# A nanobody on the helical face of a bacterial UPF0033 domain

The surface this nanobody covers is one side of a helix in a bacterial UPF0033 domain-containing protein, together with the nearby N-terminal segment. Nonpolar side chains run along the helix, flanked by charged ones. Every structure and every effect on binding described here is computed rather than measured.

Target sequence: MSESVATLDITREVCPMTYVRTKLRLETLEAGAVLEIILRGSEPLKNVPRSAREEGHEVVSLDAREDGTHRLVLRKQGR

Starting nanobody: QVQLQESGGGLVQAGGSLRLSCAASGRTLSDGWMGWFRQAPGKEREFVAAVIWSKDKTYNADSVKGRFTISRDNAKNTVSLQMNSLKPEDTAVYYCAADVKEPSSNTYYAYWGQGTQVTVSS

Predicted structure:
């Protein structure tokens, strides 16, 4: 049974909406859930993973894609 | 297919109150959030408040905590923002927003209303 992972596309967002949307989507999830985020640009690449860690979430992976976006995978942690 | 329509903006004196409403048409919002953002001239759009629909839980930005209250009406697919103790710094265009999953994918995109002006005079 394949797992269905929610994806949040923030490639069209700019600061500060990149992390705000990420935070709000995480709040819809339960602890332990995984969220895939598609993002573009140096500012979201720096700030979204950093802000997620500051709020206690796990950065599982961050990988560049051939189309110039990045795939960030977060795991929601309880706090 | 999701449309958001704000109402309730206007001119109010400092210390006063306003109530904004946002009605969503289209898909049910049962697995998402709906909320308010604002943008003053020359500034970045900032988060104000949101309801997490599935948990019936609310969040407020620090700058409005204790003064603004977001609430929802599931029967009308509506959120309201009660704004009390308004300050000139609250002057902005207020936008309703929601994260909605596209039916053909497991991907969430933001949907925005057209905005409603709130002006707080000193």
């Amino acid at each position: 049974m394949s797992e269905s992972v929610a994806t949040l596309d923030i490639t069209r967002e700019v600061c500060p909406m990149t992390y705000v949307r990420t935070k709000l989507r995480l709040e819809t999830l339960e602890a332990g859930a995984v969220l895939e985020i598609i993002l573009r640009g140096s500012e979201p690449l720096k700030n979204v993973p950093r802000s997620a860690r500051e709020e206690g979430h796990e950065v599982v992976s961050l990988d560049a894609r051939e189309d110039g976006t990045h795939r960030l995978v977060l795991r929601k942690q309880g706090r | 297919q999701v449309q958001l329509q704000e109402s309730g903006g206007g001119l109010v004196q400092a210390g006063g109150s306003l109530r904004l409403s946002c009605a969503a048409s289209g898909r049910t919002l049962s697995d998402g959030w709906m909320g308010w953002f604002r943008q003053a001239p020359g500034k970045e759009r900032e988060f104000v408040a949101a309801v997490i629909w599935s948990k019936d839980k609310t969040y407020n930005a620090d700058s409005v905590k204790g003064r603004f209250t977001i609430s929802r009406d599931n029967a009308k697919n509506t959120v309201s923002l009660q704004m009390n103790s308004l300050k000139p710094e609250d002057t902005a265009v207020y936008y309703c927003a929601a994260d909605v999953k596209e039916p053909s994918s497991n991907t969430y995109y933001a949907y925005w209303g057209q905005g409603t002006q709130v002006t707080v005079s000193s």

Residues are numbered sequentially along each chain, without an antibody numbering scheme. At the start, the binder's framework residues Phe37, Phe47 and Trp112 cover the target's Met17 and Val20, while its Trp33 and Ala50 meet the target's Leu24. CDR2 lies over the target's Glu27 and Thr28, and CDR3 reaches its Arg21, Arg25 and N-terminal segment.

## CDR3 and the target's arginines

Round 1 evaluates Ala110→Asp in CDR3, and this binder is predicted to bind more strongly than the starting design. Alanine simply rests against the target's Arg21, whereas aspartate forms a salt bridge with it. The binder's Trp33 and Tyr108 also pick up the target's Thr28, although CDR3 loses its hold on the target's Thr7. Charge pairing is the likely source of the gain, and the replacement is carried forward.

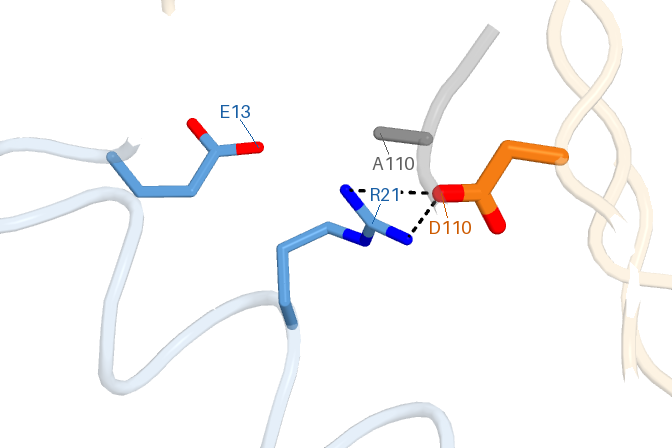
Ala110→Asp beside the target's Glu13 and Arg21, with the old side chain gray, the new one orange and target residues blue. These views use one predicted model apiece and draw its polar contacts as dashes; the text counts only contacts that most of the models share.

Round 2 combines Ser54→Lys in CDR2 with Asp99→Glu and Glu102→Asp in CDR3, and the predicted outcome is a more stable complex. Positions 54 and 102 make no lasting target contact before or after. Asp99 by now pairs with the target's Arg25; glutamate, one methylene longer, pairs with both Arg21 and Arg25. That reach is a plausible explanation, though it is not tested alone. All three replacements enter the best design so far.

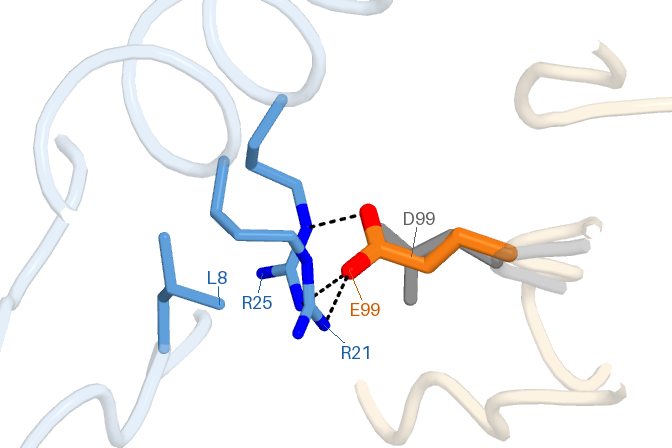
Asp99→Glu with the target's Leu8, Arg21 and Arg25.

Carrying Tyr108→Trp in round 3, the binder is expected to bind much like the best design so far. The larger CDR3 ring keeps tyrosine's contact with the target's Arg25 and extends to Thr28, but the binder's Ala50 slips off the target's Leu24. Gains and losses appear to cancel, and tyrosine stays.

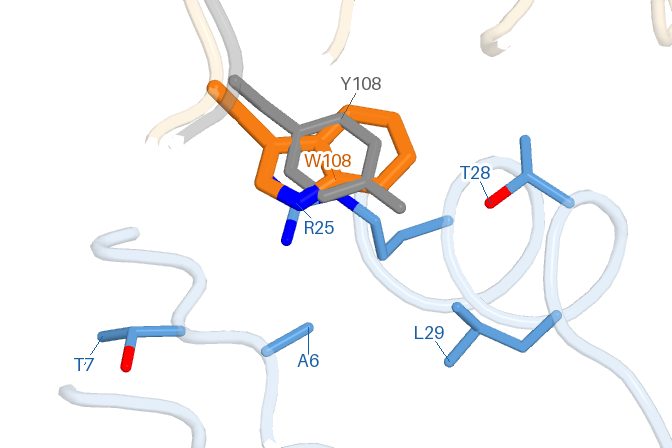
Tyr108→Trp among the target's Ala6, Thr7, Arg25, Thr28 and Leu29.

## The helix and the neighboring N-terminal segment

In round 4, Ala50→Tyr and Tyr59→Asp in CDR2, together with Glu99→Ala, are expected to weaken the complex greatly. Tyr50 meets the target's Leu24, as alanine does. Tyr59 lies against the target's Lys23 and Glu27 and hydrogen-bonds to the latter, but the short, acidic Asp59 holds neither. Ala99 gives up the salt bridges to the arginines. Any of the three could contribute, and none is kept.

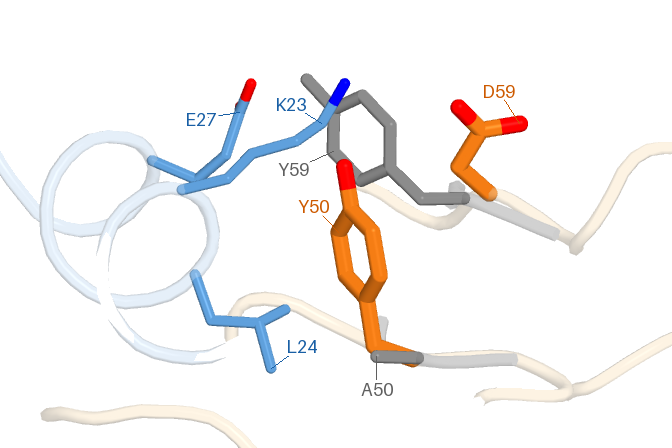
Ala50→Tyr and Tyr59→Asp with the target's Lys23, Leu24 and Glu27.

Given Tyr108→Leu in round 5, the model expects diminished binding. Leucine retains the target's Arg25, adds Ala6, Thr7 and Leu8, and makes a backbone hydrogen bond to Thr7. Meanwhile the binder's Trp33, Ala50 and Tyr59 lose contact with the target's Thr28, Leu24 and Lys23, respectively. Extra contact with the N-terminal segment seems poor compensation for a looser fit on the helix, so Tyr108 remains.

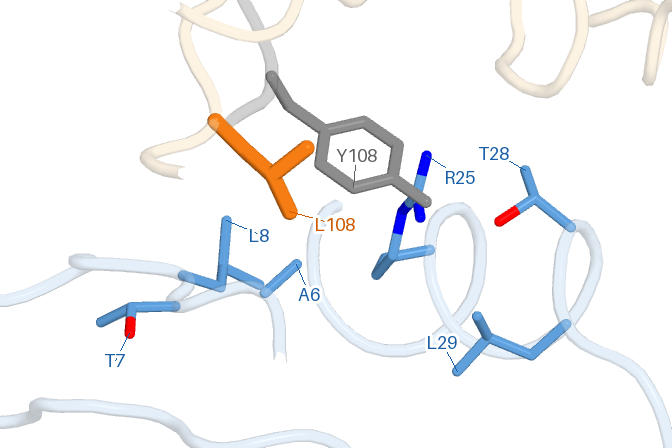
Tyr108→Leu among the target's Ala6, Thr7, Leu8, Arg25, Thr28 and Leu29.

Round 6 evaluates Tyr108→Leu with Asp110→Gly, and this binder is predicted to bind more weakly than the best design so far. Leucine again engages the N-terminal segment while contacts with the target's Lys23 and Thr28 lapse. Glycine only grazes the target's Arg21, where aspartate makes a salt bridge. Leucine alone already lowers predicted binding, so glycine's share is uncertain. Both are set aside.

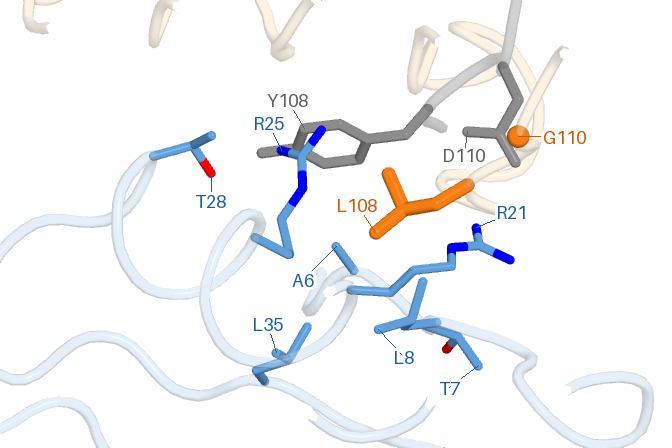
Tyr108→Leu and Asp110→Gly with the target's Ala6, Thr7, Leu8, Arg21, Arg25, Thr28 and Leu35.

The computed outcome of Ala50→Val and Glu99→Arg, in round 7, is a severely destabilized complex. No reliable binding arrangement emerges, so the new contacts are unknown. In the earlier arrangement, Arg99 would bring positive charge to the target's Arg21 and Arg25, and a branched valine might crowd its Leu24. The best design so far is unchanged.

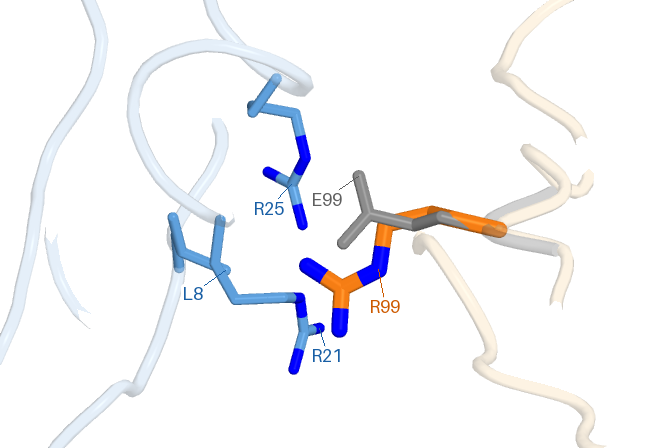
Glu99→Arg, laid onto the earlier design's pose, with the target's Leu8, Arg21 and Arg25.

Carrying Tyr59→His and Glu99→Trp in round 8, the binder is predicted to bind far worse than the best design so far. Histidine preserves the hydrogen bond to the target's Glu27 but no longer reaches Lys23. Tryptophan lies against the target's Arg25 and cannot supply glutamate's salt bridges. Lost charge pairing probably matters, although the two effects cannot be separated. Neither replacement is retained.

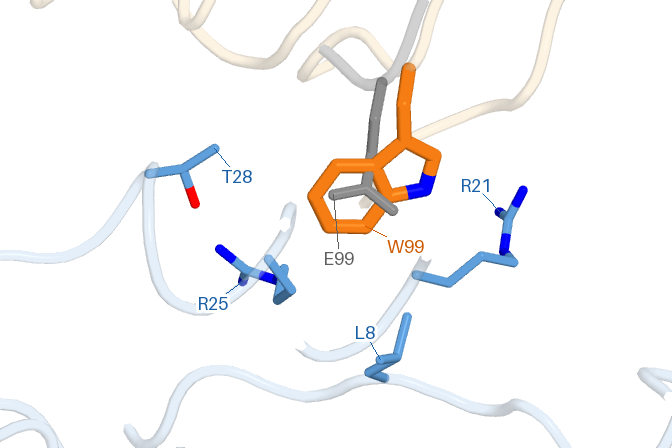
Glu99→Trp near the target's Leu8, Arg21, Arg25 and Thr28.

## Around the target's Arg21 and Glu27

In round 9, Trp53→Leu in CDR2 and Asp110→Phe are expected to strengthen the complex. Neither residue at position 53 has a persistent target contact. Phenylalanine trades aspartate's salt bridge for packing against the target's Arg21. An aromatic face suits arginine's flat, charged end and its aliphatic stem, and the binder's Glu99 still provides a countercharge. This may explain the gain, though an indirect effect of Leu53 remains possible. Both are carried forward.

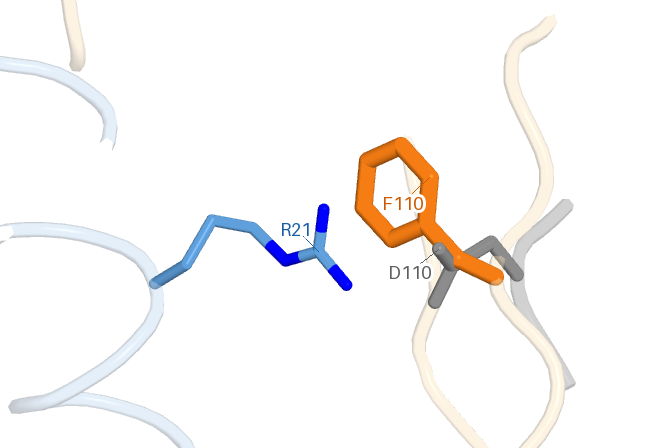
Asp110→Phe beside the target's Arg21.

Given Ile52→Leu in CDR2 and Phe110→Arg in round 10, the model expects sharply diminished binding. Isoleucine spans the target's Glu27 and Thr28, whereas leucine touches only Glu27, and the binder's Trp33 also leaves Thr28. Arg110 finds a salt bridge with the target's Glu13 but sits close to the like charge of Arg21. Repulsion and poorer packing may together outweigh the new pairing. The pair is discarded.

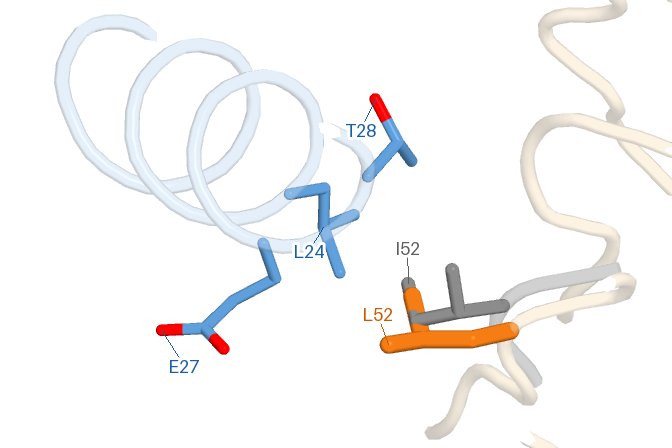
Ile52→Leu with the target's Leu24, Glu27 and Thr28.

## CDR2 over the target's Leu24 and the end of the helix

Round 11 evaluates Gly32→Tyr in CDR1 with Ala50→Arg and Ile52→Leu, and this binder is predicted to bind much more weakly than the best design so far. Glycine brushes the target's Thr28, while tyrosine finds no stable partner. Arg50 keeps alanine's contact with the target's Leu24, hydrogen-bonds to its backbone and pairs with Glu27; Leu52 retains only Thr28. The binder shifts, its Phe47 leaving the target's Val20 and its Lys55 releasing the backbone of the target's Glu27. The long arginine may fit only by displacing its neighbors. None of the three is kept.

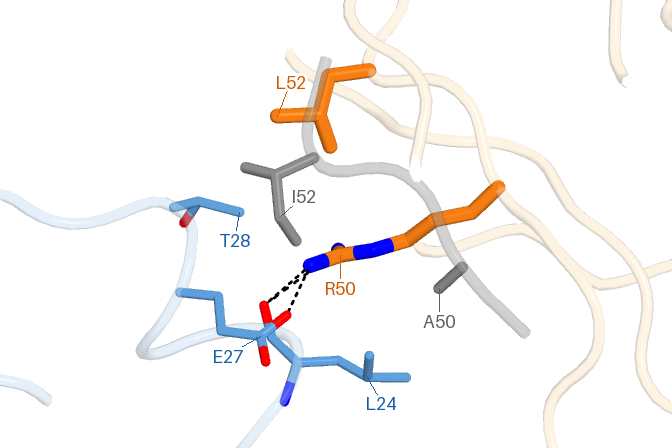
Ala50→Arg and Ile52→Leu with the target's Leu24, Glu27 and Thr28.

In round 12, the predicted outcome of Gly32→Ala and Ala50→Leu is a much less stable complex. Position 32 stays marginal, now skimming the target's Arg25 instead of Thr28. Leu50 still meets the target's Leu24, but the binder's Phe47 loses the target's Val20, and its Ile52 and Lys55 lose Glu27. This suggests that bulk at position 50 wedges the surfaces apart, even when it is nonpolar. Gly32 and Ala50 stay.

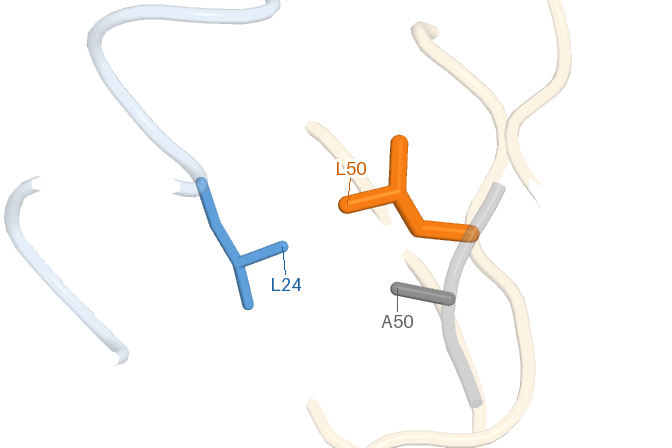
Ala50→Leu beside the target's Leu24.

Carrying Ile52→Asn, Tyr59→His and Glu99→Asp in round 13, the binder is expected to bind far worse than the best design so far. Asparagine exchanges packing on the target's Glu27 and Thr28 for a hydrogen bond to the Glu27 backbone. Histidine touches Glu27 but lacks tyrosine's hydrogen bond and its contact with the target's Lys23. Aspartate reaches the target's Arg25 without Arg21. These seemingly modest losses may add up, and the set is dropped.

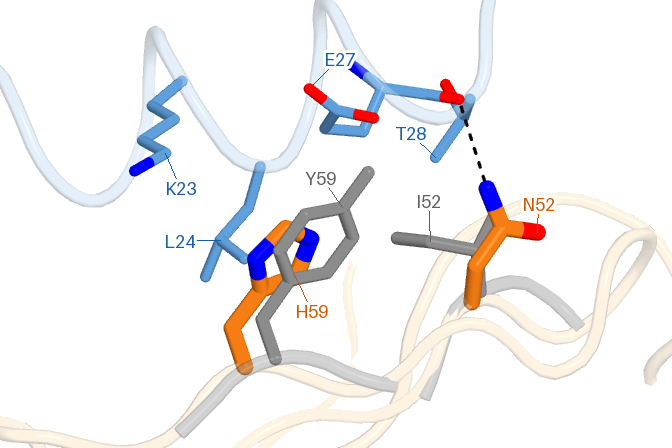
Tyr59→His and Ile52→Asn with the target's Lys23, Leu24, Glu27 and Thr28.

In round 14, Ala50→Met and Tyr108→Ile are expected to weaken the complex substantially. Methionine keeps the contact with the target's Leu24, and isoleucine adds the target's Thr7 and Leu8 to the Ala6 and Arg25 that tyrosine touches. Yet the binder's Phe47 again leaves the target's Val20, and its Lys55 exchanges backbone hydrogen bonds at the helix end for a salt bridge with the target's Glu30. The pattern again suggests crowding at position 50, though isoleucine may share the cost. Neither is adopted.

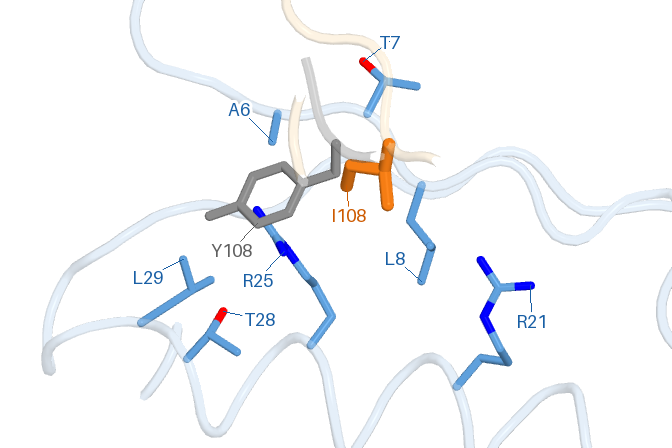
Tyr108→Ile among the target's Ala6, Thr7, Leu8, Arg21, Arg25, Thr28 and Leu29.

## The loops around Arg21 and Arg25 of the target

Given Gly32→Gln and Phe110→Leu in round 15, the model expects reduced binding. Glutamine, like glycine, makes only glancing contact, here with the target's Arg25 and Thr28. Leucine rests on the target's Arg21 as phenylalanine does, and CDR3 gains backbone hydrogen bonds to the target's Thr7 while losing one to Ser4. The contacts do not clearly explain the decline; loss of the aromatic face or of glycine's flexibility could contribute. The best design so far stands.

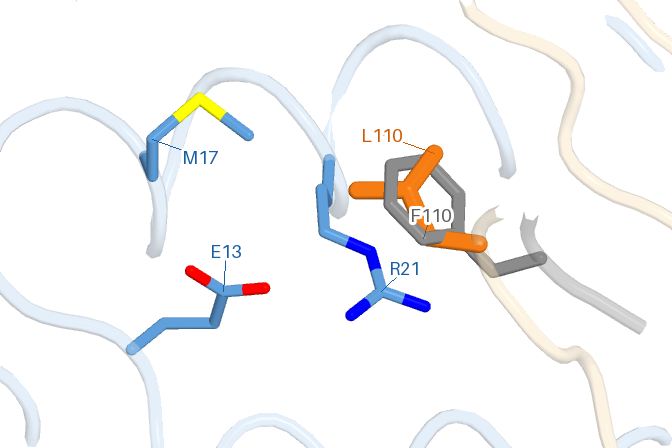
Phe110→Leu with the target's Glu13, Met17 and Arg21.

Round 16 evaluates Tyr59→Asn, Glu99→Trp and Tyr108→Arg, and this binder is predicted to bind far more weakly than the best design so far. The complex cannot be modelled with confidence. The replacements remove the ring beside the target's Lys23 and Glu27, take away the acid between its arginines, and would put positive charge near its Arg25. Any of these could be disruptive, and none is carried forward.

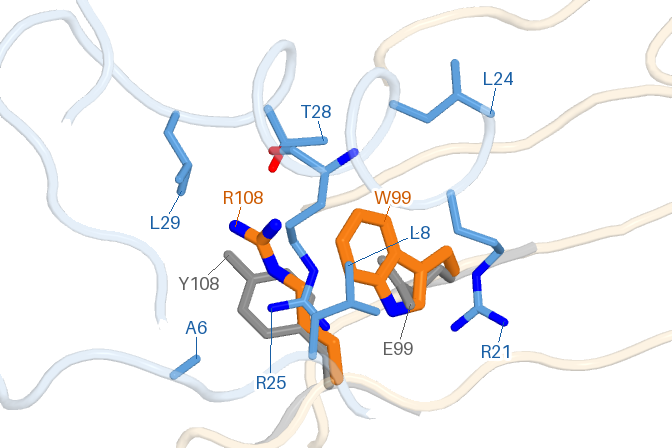
Glu99→Trp and Tyr108→Arg, laid onto the earlier design's pose, with the target's Ala6, Leu8, Arg21, Leu24, Arg25, Thr28 and Leu29.

## What this surface asks of a binder

The best design overall comes from round 9 and differs from the start by Trp53→Leu, Ser54→Lys, Asp99→Glu, Glu102→Asp and Ala110→Phe. Its interface is modelled with confidence, and its predicted binding is far better than that of the starting design.

Final nanobody: QVQLQESGGGLVQAGGSLRLSCAASGRTLSDGWMGWFRQAPGKEREFVAAVILKKDKTYNADSVKGRFTISRDNAKNTVSLQMNSLKPEDTAVYYCAAEVKDPSSNTYYFYWGQGTQVTVSS

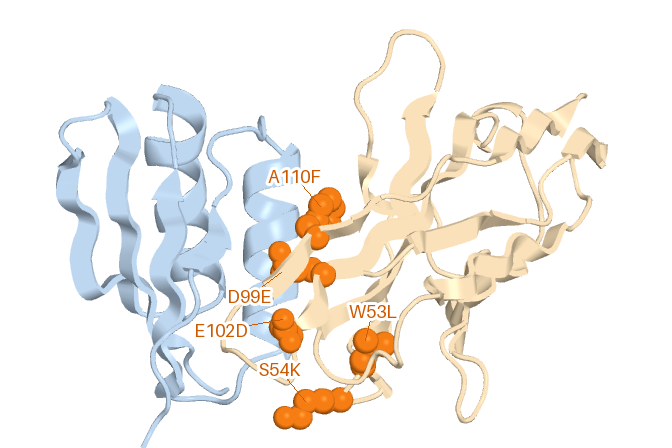
The whole final complex, with the target pale blue, the binder pale orange and side chains that differ from the start as orange spheres.

At the target's Arg21 and Arg25, the predictions favor an acid long enough to reach both, the binder's Glu99, with aromatic rings alongside. Tyrosine or tryptophan at binder position 108 serves better than leucine. At 110, aspartate improves on alanine, and phenylalanine does better still when accompanied by Leu53.

Along the helix, they favor a small Ala50 against the target's Leu24, a branched Ile52 across its Glu27 and Thr28, and Tyr59 reaching its Lys23 and Glu27. These preferences, like that for Gly32, rest on combined replacements. The binder's Trp33, Phe37 and Phe47 supply nonpolar cover, and its Lys55 hydrogen-bonds to the backbone at the helix end, though none of these is varied.

The predictions argue against bulk at binder position 50, loss of the glutamate at 99, and positive charge facing the target's arginines. They also disfavor gaining contacts on the N-terminal segment at the expense of a close fit along the helix.